Client: The target is a DUF6598 domain-containing protein from rice, Oryza, possibly just one domain of it.

Target sequence: MSLRHGHSIKAVEATIEIKITEGSSDFGARFAARMGGIADEVVLIDSGDRPVPVDGDGVVQISRRVVVVDKDGVLKLNARAWRGNSDGVDVAGEDDAEFTAQSARTSGAILDVGFAKLSVTVFWSLIPFV

Starting minibinder: MSLVKQVVAARQEFMSVRREFRRIAQEDPRFADLTEEMAKLKDEVNKGFMYMLDNARKMSDEEKEEIIARIEELRAKGKKVLAELKRRRAAQQQ

The predicted pose of the binder on its target:
Amino acid sequence: MSLRHGHSIKAVEATIEIKITEGSSDFGARFAARMGGIADEVVLIDSGDRPVPVDGDGVVQISRRVVVVDKDGVLKLNARAWRGNSDGVDVAGEDDAEFTAQSARTSGAILDVGFAKLSVTVFWSLIPFV
Amino acid sequence: MSLVKQVVAARQEFMSVRREFRRIAQEDPRFADLTEEMAKLKDEVNKGFMYMLDNARKMSDEEKEEIIARIEELRAKGKKVLAELKRRRAAQQQ
């Protein structure tokens, strides 16, 4: 075995579920993840001008649900939401949470964008060889 | 900037303080009293925010400005709670 590569970086997978637990789904939203040390965001979904797509259980239909996080890293999840009100005035809310990487099990947080609450569950899975 | 945009901005400034608090406190039970205080401040901020969203049509500018000023006051209280958290955290690490 060669030892010239310095050191191995172990990673975990984070599978992200976002569920609307208070408020209606009648809002647009952008959910993005940032992994520690990486400047770029990974956009999980951006609904644009349309309501956030949800299923019958209130789970947001995320187009990119899995990200890779260093074993000793942090996952930062940002939620930004917007809607019109009955007077036609646009409103926006934002919240975020950090999740320390785990080798298994789940982590959870409630994100509060003001007019809605979002339950975030992160399912951790160890990647044994990296 | 419109008063509705100002109340949105005011809430976001409070949420920035709360985000920093949450990052440091990390649900540690040693800071449960501060975590509860921050949660109460957040609930008051959201109450004022939602009241304005629900009633903006019927509110005078003066009433809207009172809500914005209250949220700014709650942000200042949140900053004091954050400062106390930082002080306690530093003391425990010595």

What is the site like?

Consultant: It is mostly strands and loops, with acidic residues (Glu94, Asp95, Asp96, Asp112) beside nonpolar ones (Val91, Val113, Phe115). The binder meets it with two helices. All structures and binding outcomes here are computed, with no measurement to confirm them.

Client: Is V4F good or bad for binding?

Consultant: Bad, by prediction. The binder's Val4, in helix 1, only grazes the target's Val91. With phenylalanine, no reliable pose emerges, so the ring may be too bulky here.

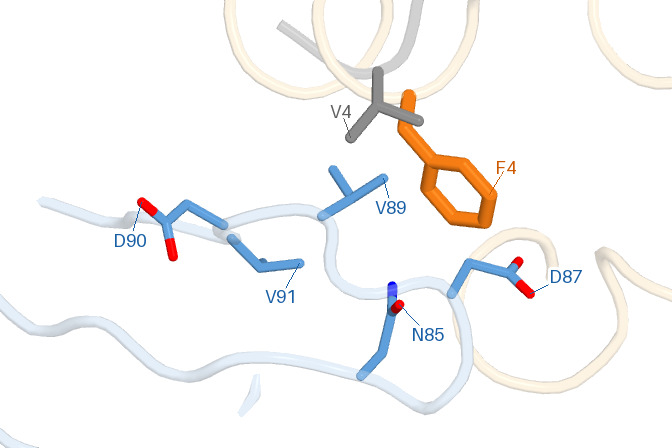
V4F near the target's Val89 and Val91, with the old side chain gray, the new one orange and target residues blue. Dashes in these pictures mark polar contacts in a single prediction; the text follows the consensus of the predictions, so the two can differ.

Client: What consequence does M50W have?

Consultant: Predicted binding becomes weaker. Met50, in helix 2, rests against the target's Gly114 and Phe115. Tryptophan leaves the placement uncertain, perhaps because a rigid ring cannot follow that loop as methionine does.

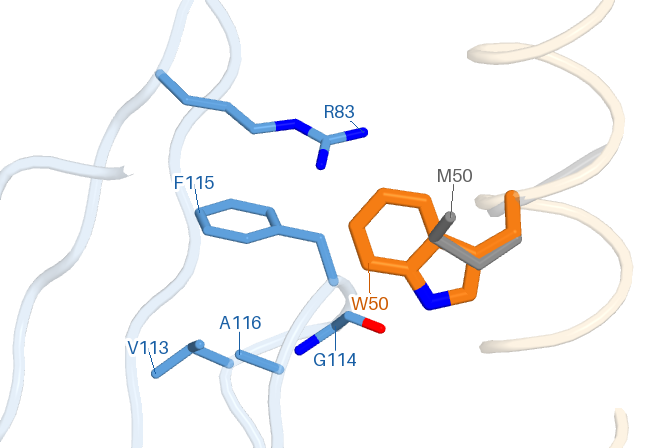
M50W overlaid on the earlier pose, near the target's Gly114 and Phe115.

Client: Does L53V cost us anything?

Consultant: No, it gains predicted binding. The smaller helix 2 side chain still touches the target's Val91, and its backbone adds a hydrogen bond to Asn85. It may let the helix settle closer. This candidate becomes the running best.

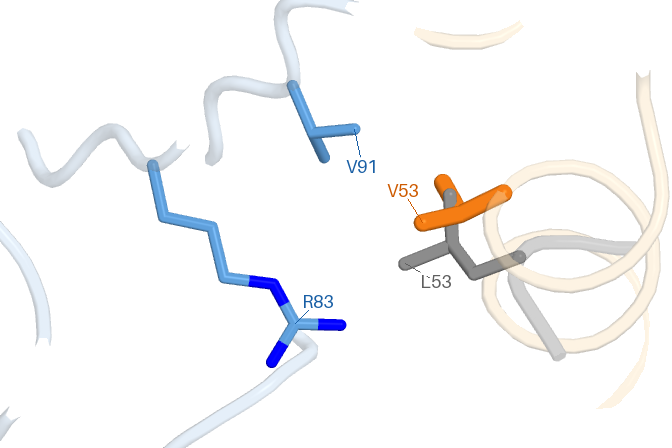
L53V with the target's Arg83 and Val91.

Client: Could you help me understand how S16K affects recognition?

Consultant: Predicted recognition looks essentially the same. Neither side chain at this helix 1 position makes a lasting target contact. Elsewhere, the binder's Lys5 now meets Val89 and its Val8 meets Val91, without evident benefit. The running best stands.

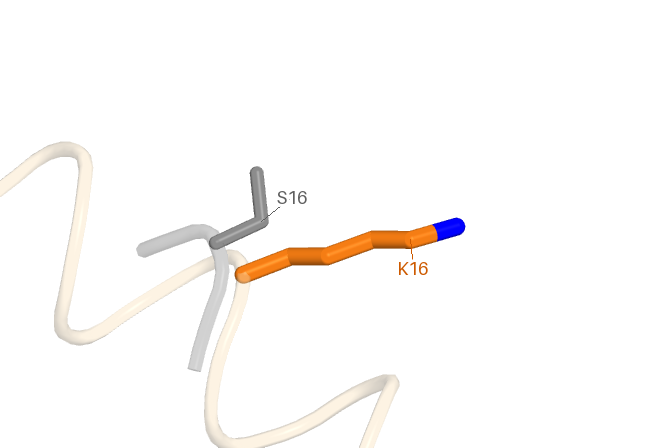
S16K, with no target residue close enough to draw.

Client: Explain what R11Y/R57Y does.

Consultant: It greatly impairs predicted binding. Arg11, in helix 1, forms a salt bridge with the target's Asp112, hydrogen bonds to the Glu94 and Asp112 backbones, and lies against Val113. Arg57, in helix 2, pairs with Asp87. The tyrosines remove both charges and yield no dependable complex, though the blame cannot be divided.

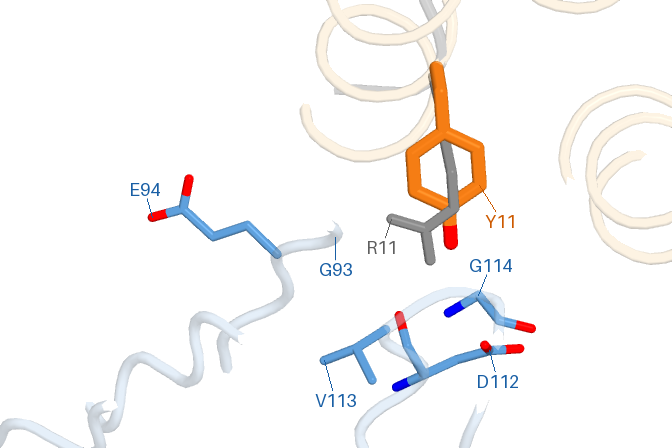
R11Y overlaid on the earlier pose, near the target's Glu94, Asp112 and Val113.

Client: R19A/R22L: good or bad?

Consultant: Very bad, as modelled. In helix 1, Arg19 pairs with the target's Asp96, while Arg22 pairs with Asp95 and hydrogen bonds to the Asp96 backbone. Neither new side chain can make such bonds, and the pose becomes uncertain. Either change could be responsible.

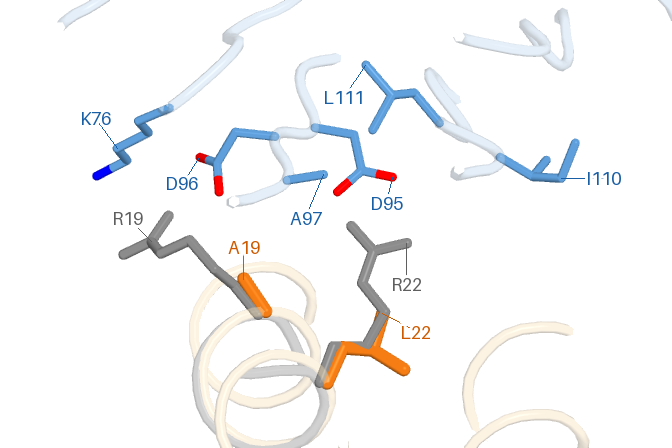
R19A/R22L overlaid on the earlier pose, near the target's Asp95 and Asp96.

Client: What follows from R11H?

Consultant: Predicted binding becomes much weaker, with no convincing placement. This isolates Arg11. Histidine is shorter and mostly neutral, so it probably cannot reach both the target's Asp112 side chain and the nearby backbone.

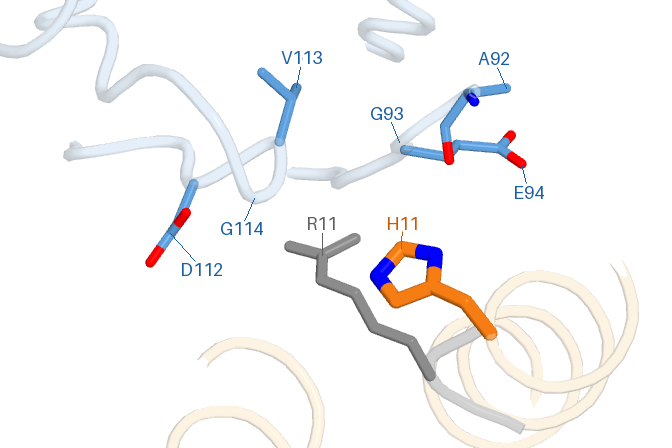
R11H with the target's Glu94, Asp112 and Val113.

Client: Is there a cost to R11K/R22Y?

Consultant: Yes, a large predicted loss, and no settled pose. Lysine keeps the charge near the target's Asp112 but lacks arginine's broad hydrogen-bonding tip, while tyrosine gives up the salt bridge to Asp95. With both changed, I cannot say whether lysine alone would serve.

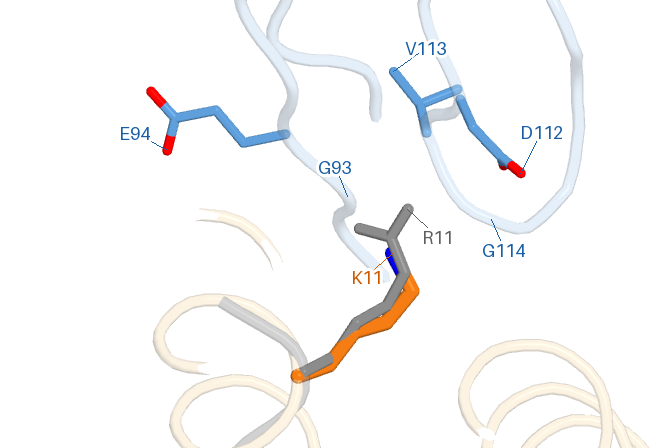
R11K overlaid on the earlier pose, near the target's Glu94 and Asp112.

Client: I wonder how R22Y/M50Y affects recognition.

Consultant: Predicted recognition suffers badly, and the binder's position is unresolved. Arg22's charge pairing with the target's Asp95 goes, and another ring replaces Met50 against Gly114 and Phe115. Crowding would fit the tryptophan result, but either change could matter.

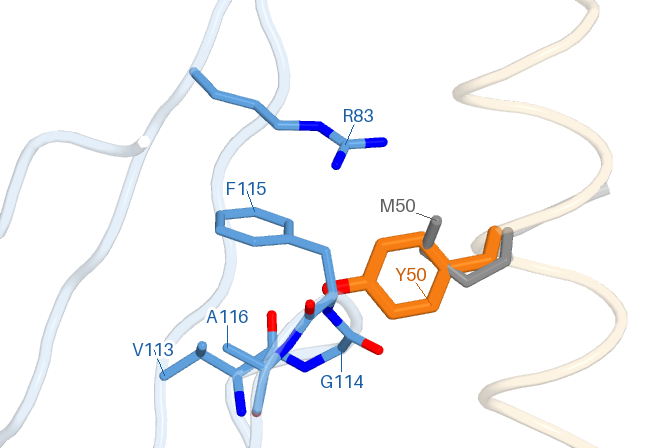
M50Y overlaid on the earlier pose, near the target's Gly114 and Phe115.

Client: Explain the effect of V8I/S16K.

Consultant: It enhances predicted binding. In helix 1, Val8 only brushes the target's Ala92, whereas the longer Ile8 nestles against Val91. The binder's Phe49 also gains contact with Phe115, although its Val53 loses the bond to Asn85 and its Asp54 a salt bridge to Arg83. Lys16 has no stable contact and is neutral alone, so isoleucine probably supplies the gain. Both changes join the running best.

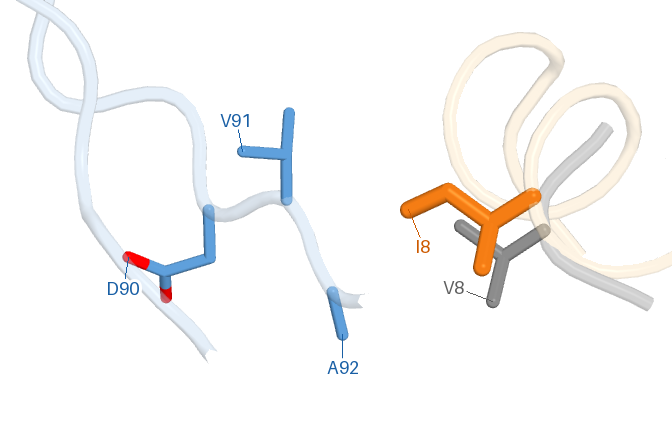
V8I with the target's Val91 and Ala92.

Client: Is R22H/R23Q good or bad?

Consultant: Very bad, the predictions say, with no trustworthy pose. Arg22 here bonds to the target's Asp95 side chain and the Asp96 and Ile110 backbones, while its neighbor Arg23 hardly reaches Glu98. Losing Arg22's reach and charge is the likelier cause, though it is not isolated.

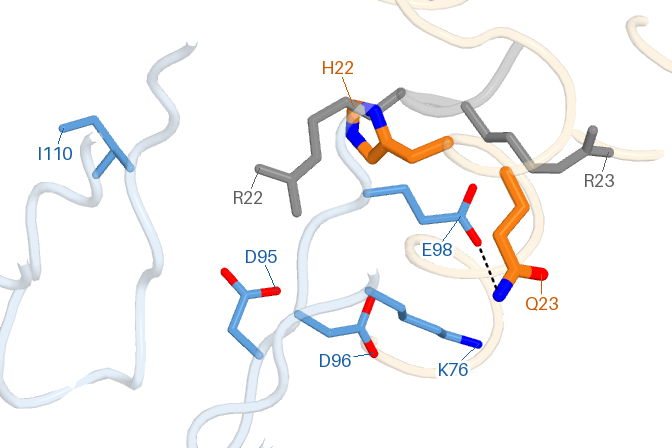
R22H/R23Q with the target's Asp95, Asp96, Glu98 and Ile110.

Client: What is the consequence of K42R?

Consultant: Binding is expected to become much weaker. Lys42, in helix 2, pairs with the target's Asp112 close to the positively charged Lys117. Arginine keeps both relationships and presses against Asp112, and the binder's Asp54 regains its bridge to Arg83. These contacts do not explain the loss.

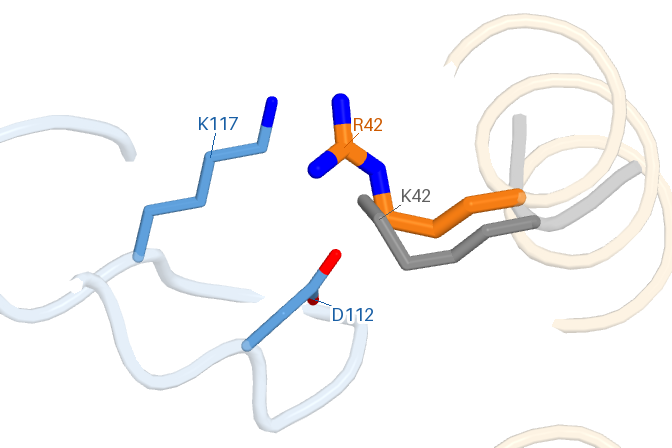
K42R with the target's Asp112 and Lys117.

Client: Do we lose anything with R19S?

Consultant: No, predicted binding gains greatly. Arg19 lies against the target's Asp96 and forms a salt bridge, whereas Ser19 offers it a hydrogen bond. A small hydroxyl may fit more easily among the neighboring arginines, though the contacts alone do not explain so large a gain. This is the new running best.

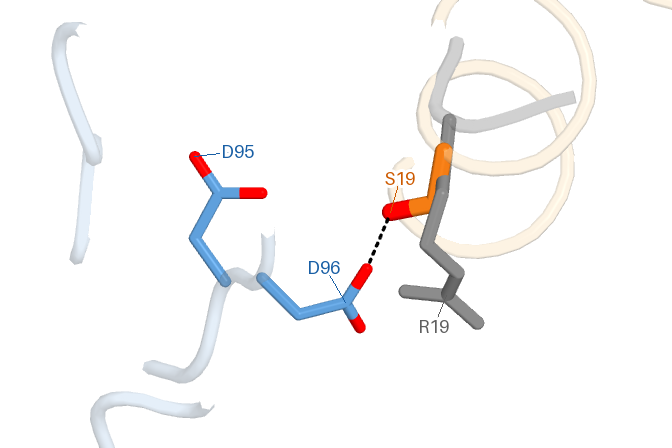
R19S with the target's Asp95 and Asp96.

Client: Help me understand R23S.

Consultant: Recognition looks essentially the same in the model. Arg23 now rests on the target's Glu98, and serine scarcely reaches it, suggesting that this contact contributes little. The running best keeps arginine.

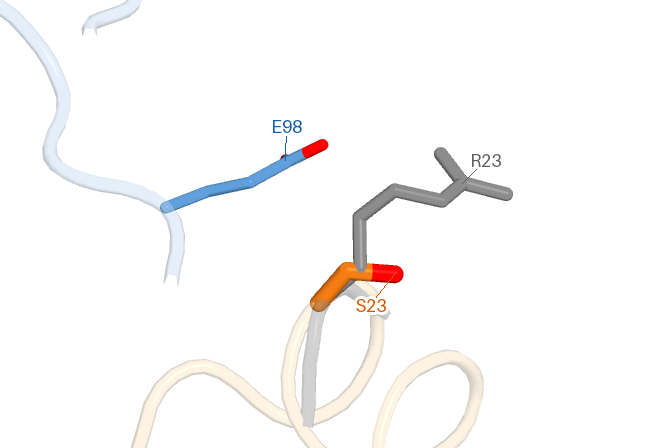
R23S with the target's Glu98.

Client: Explain what R23K/R57S does.

Consultant: It leaves predicted binding about unchanged. Lys23 adds a salt bridge to the target's Glu98, while Ser57 still touches Asp87 but trades a salt bridge for a hydrogen bond. Both positions may be tolerant, or the effects may cancel. Neither change is kept.

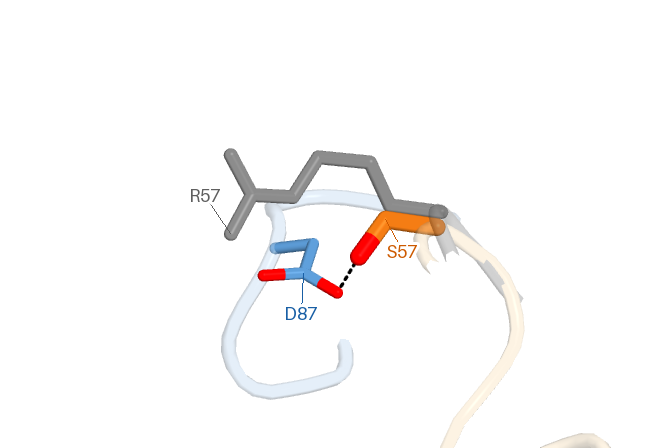
R57S with the target's Asp87.

Client: Good or bad: N46Q/F49A?

Consultant: Very bad, by prediction. In helix 2, Asn46 hydrogen bonds to the target's Asp112, and Phe49 covers Gly114 and Phe115. Glutamine lengthens the first side chain and alanine strips the ring from the second. Either could explain why no clear pose remains.

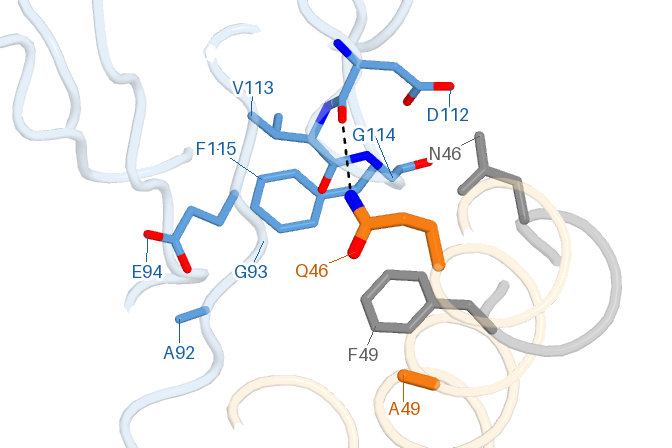
N46Q/F49A with the target's Asp112, Gly114 and Phe115.

Client: What does R11L/A56R do to binding?

Consultant: Predicted binding becomes much weaker, without a credible placement. Leucine cannot make Arg11's bonds to the target's Asp112, and a long, charged arginine replaces Ala56 where helix 2 meets Val89. The first fits the histidine result, but the second may also hurt.

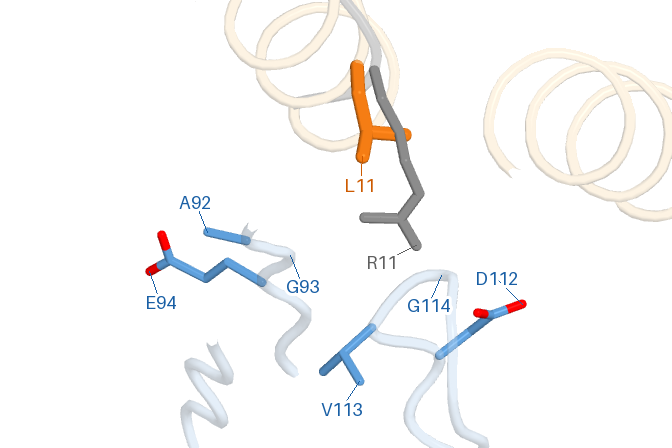
R11L overlaid on the earlier pose, near the target's Asp112 and Val113.

Client: Which design comes out best overall?

Consultant: The one carrying V8I/S16K/R19S/L53V. It is predicted to bind far better than the start, with a confidently modelled interface.

Final sequence: MSLVKQVIAARQEFMKVRSEFRRIAQEDPRFADLTEEMAKLKDEVNKGFMYMVDNARKMSDEEKEEIIARIEELRAKGKKVLAELKRRRAAQQQ

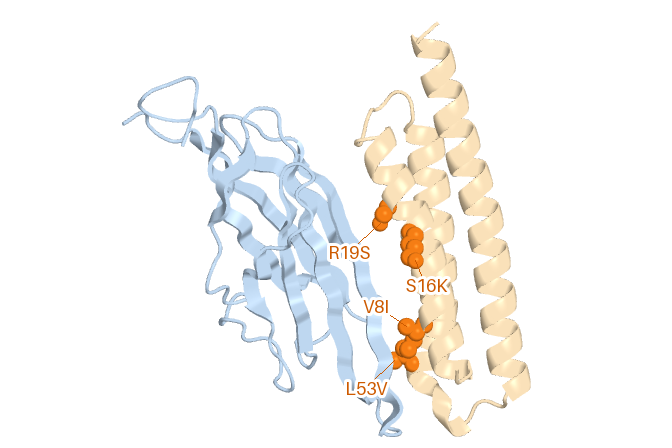
The final complex, with the target pale blue, the binder pale orange and side chains that differ from the start as orange spheres.

Client: So what does this target want from a binder?

Consultant: On the acidic side, the predictions favor arginine at binder position 11 and lysine at 42, both facing the target's Asp112, and a small serine at 19 facing Asp96. They also support keeping Arg22 against Asp95 and Asn46 against Asp112, although neither is changed alone. The binder's Gln12, Met15 and Arg18 meet Glu94 and Asp95 but remain untested.

On the nonpolar side, they favor moderate side chains, with the binder's Ile8 and Val53 on Val91 and Val4 and Ala56 on Val89. Its Phe49 and Met50 cover Gly114 and Phe115, though the case for Ala56 and Phe49 rests on paired changes. Positions 16 and 23 look forgiving, and perhaps 57.

The predictions argue against bulky rings at 4 or 50, replacing Arg11 or Arg22, and arginine at 42. Position 19 also suggests that a salt bridge is not always the best answer to an acidic residue.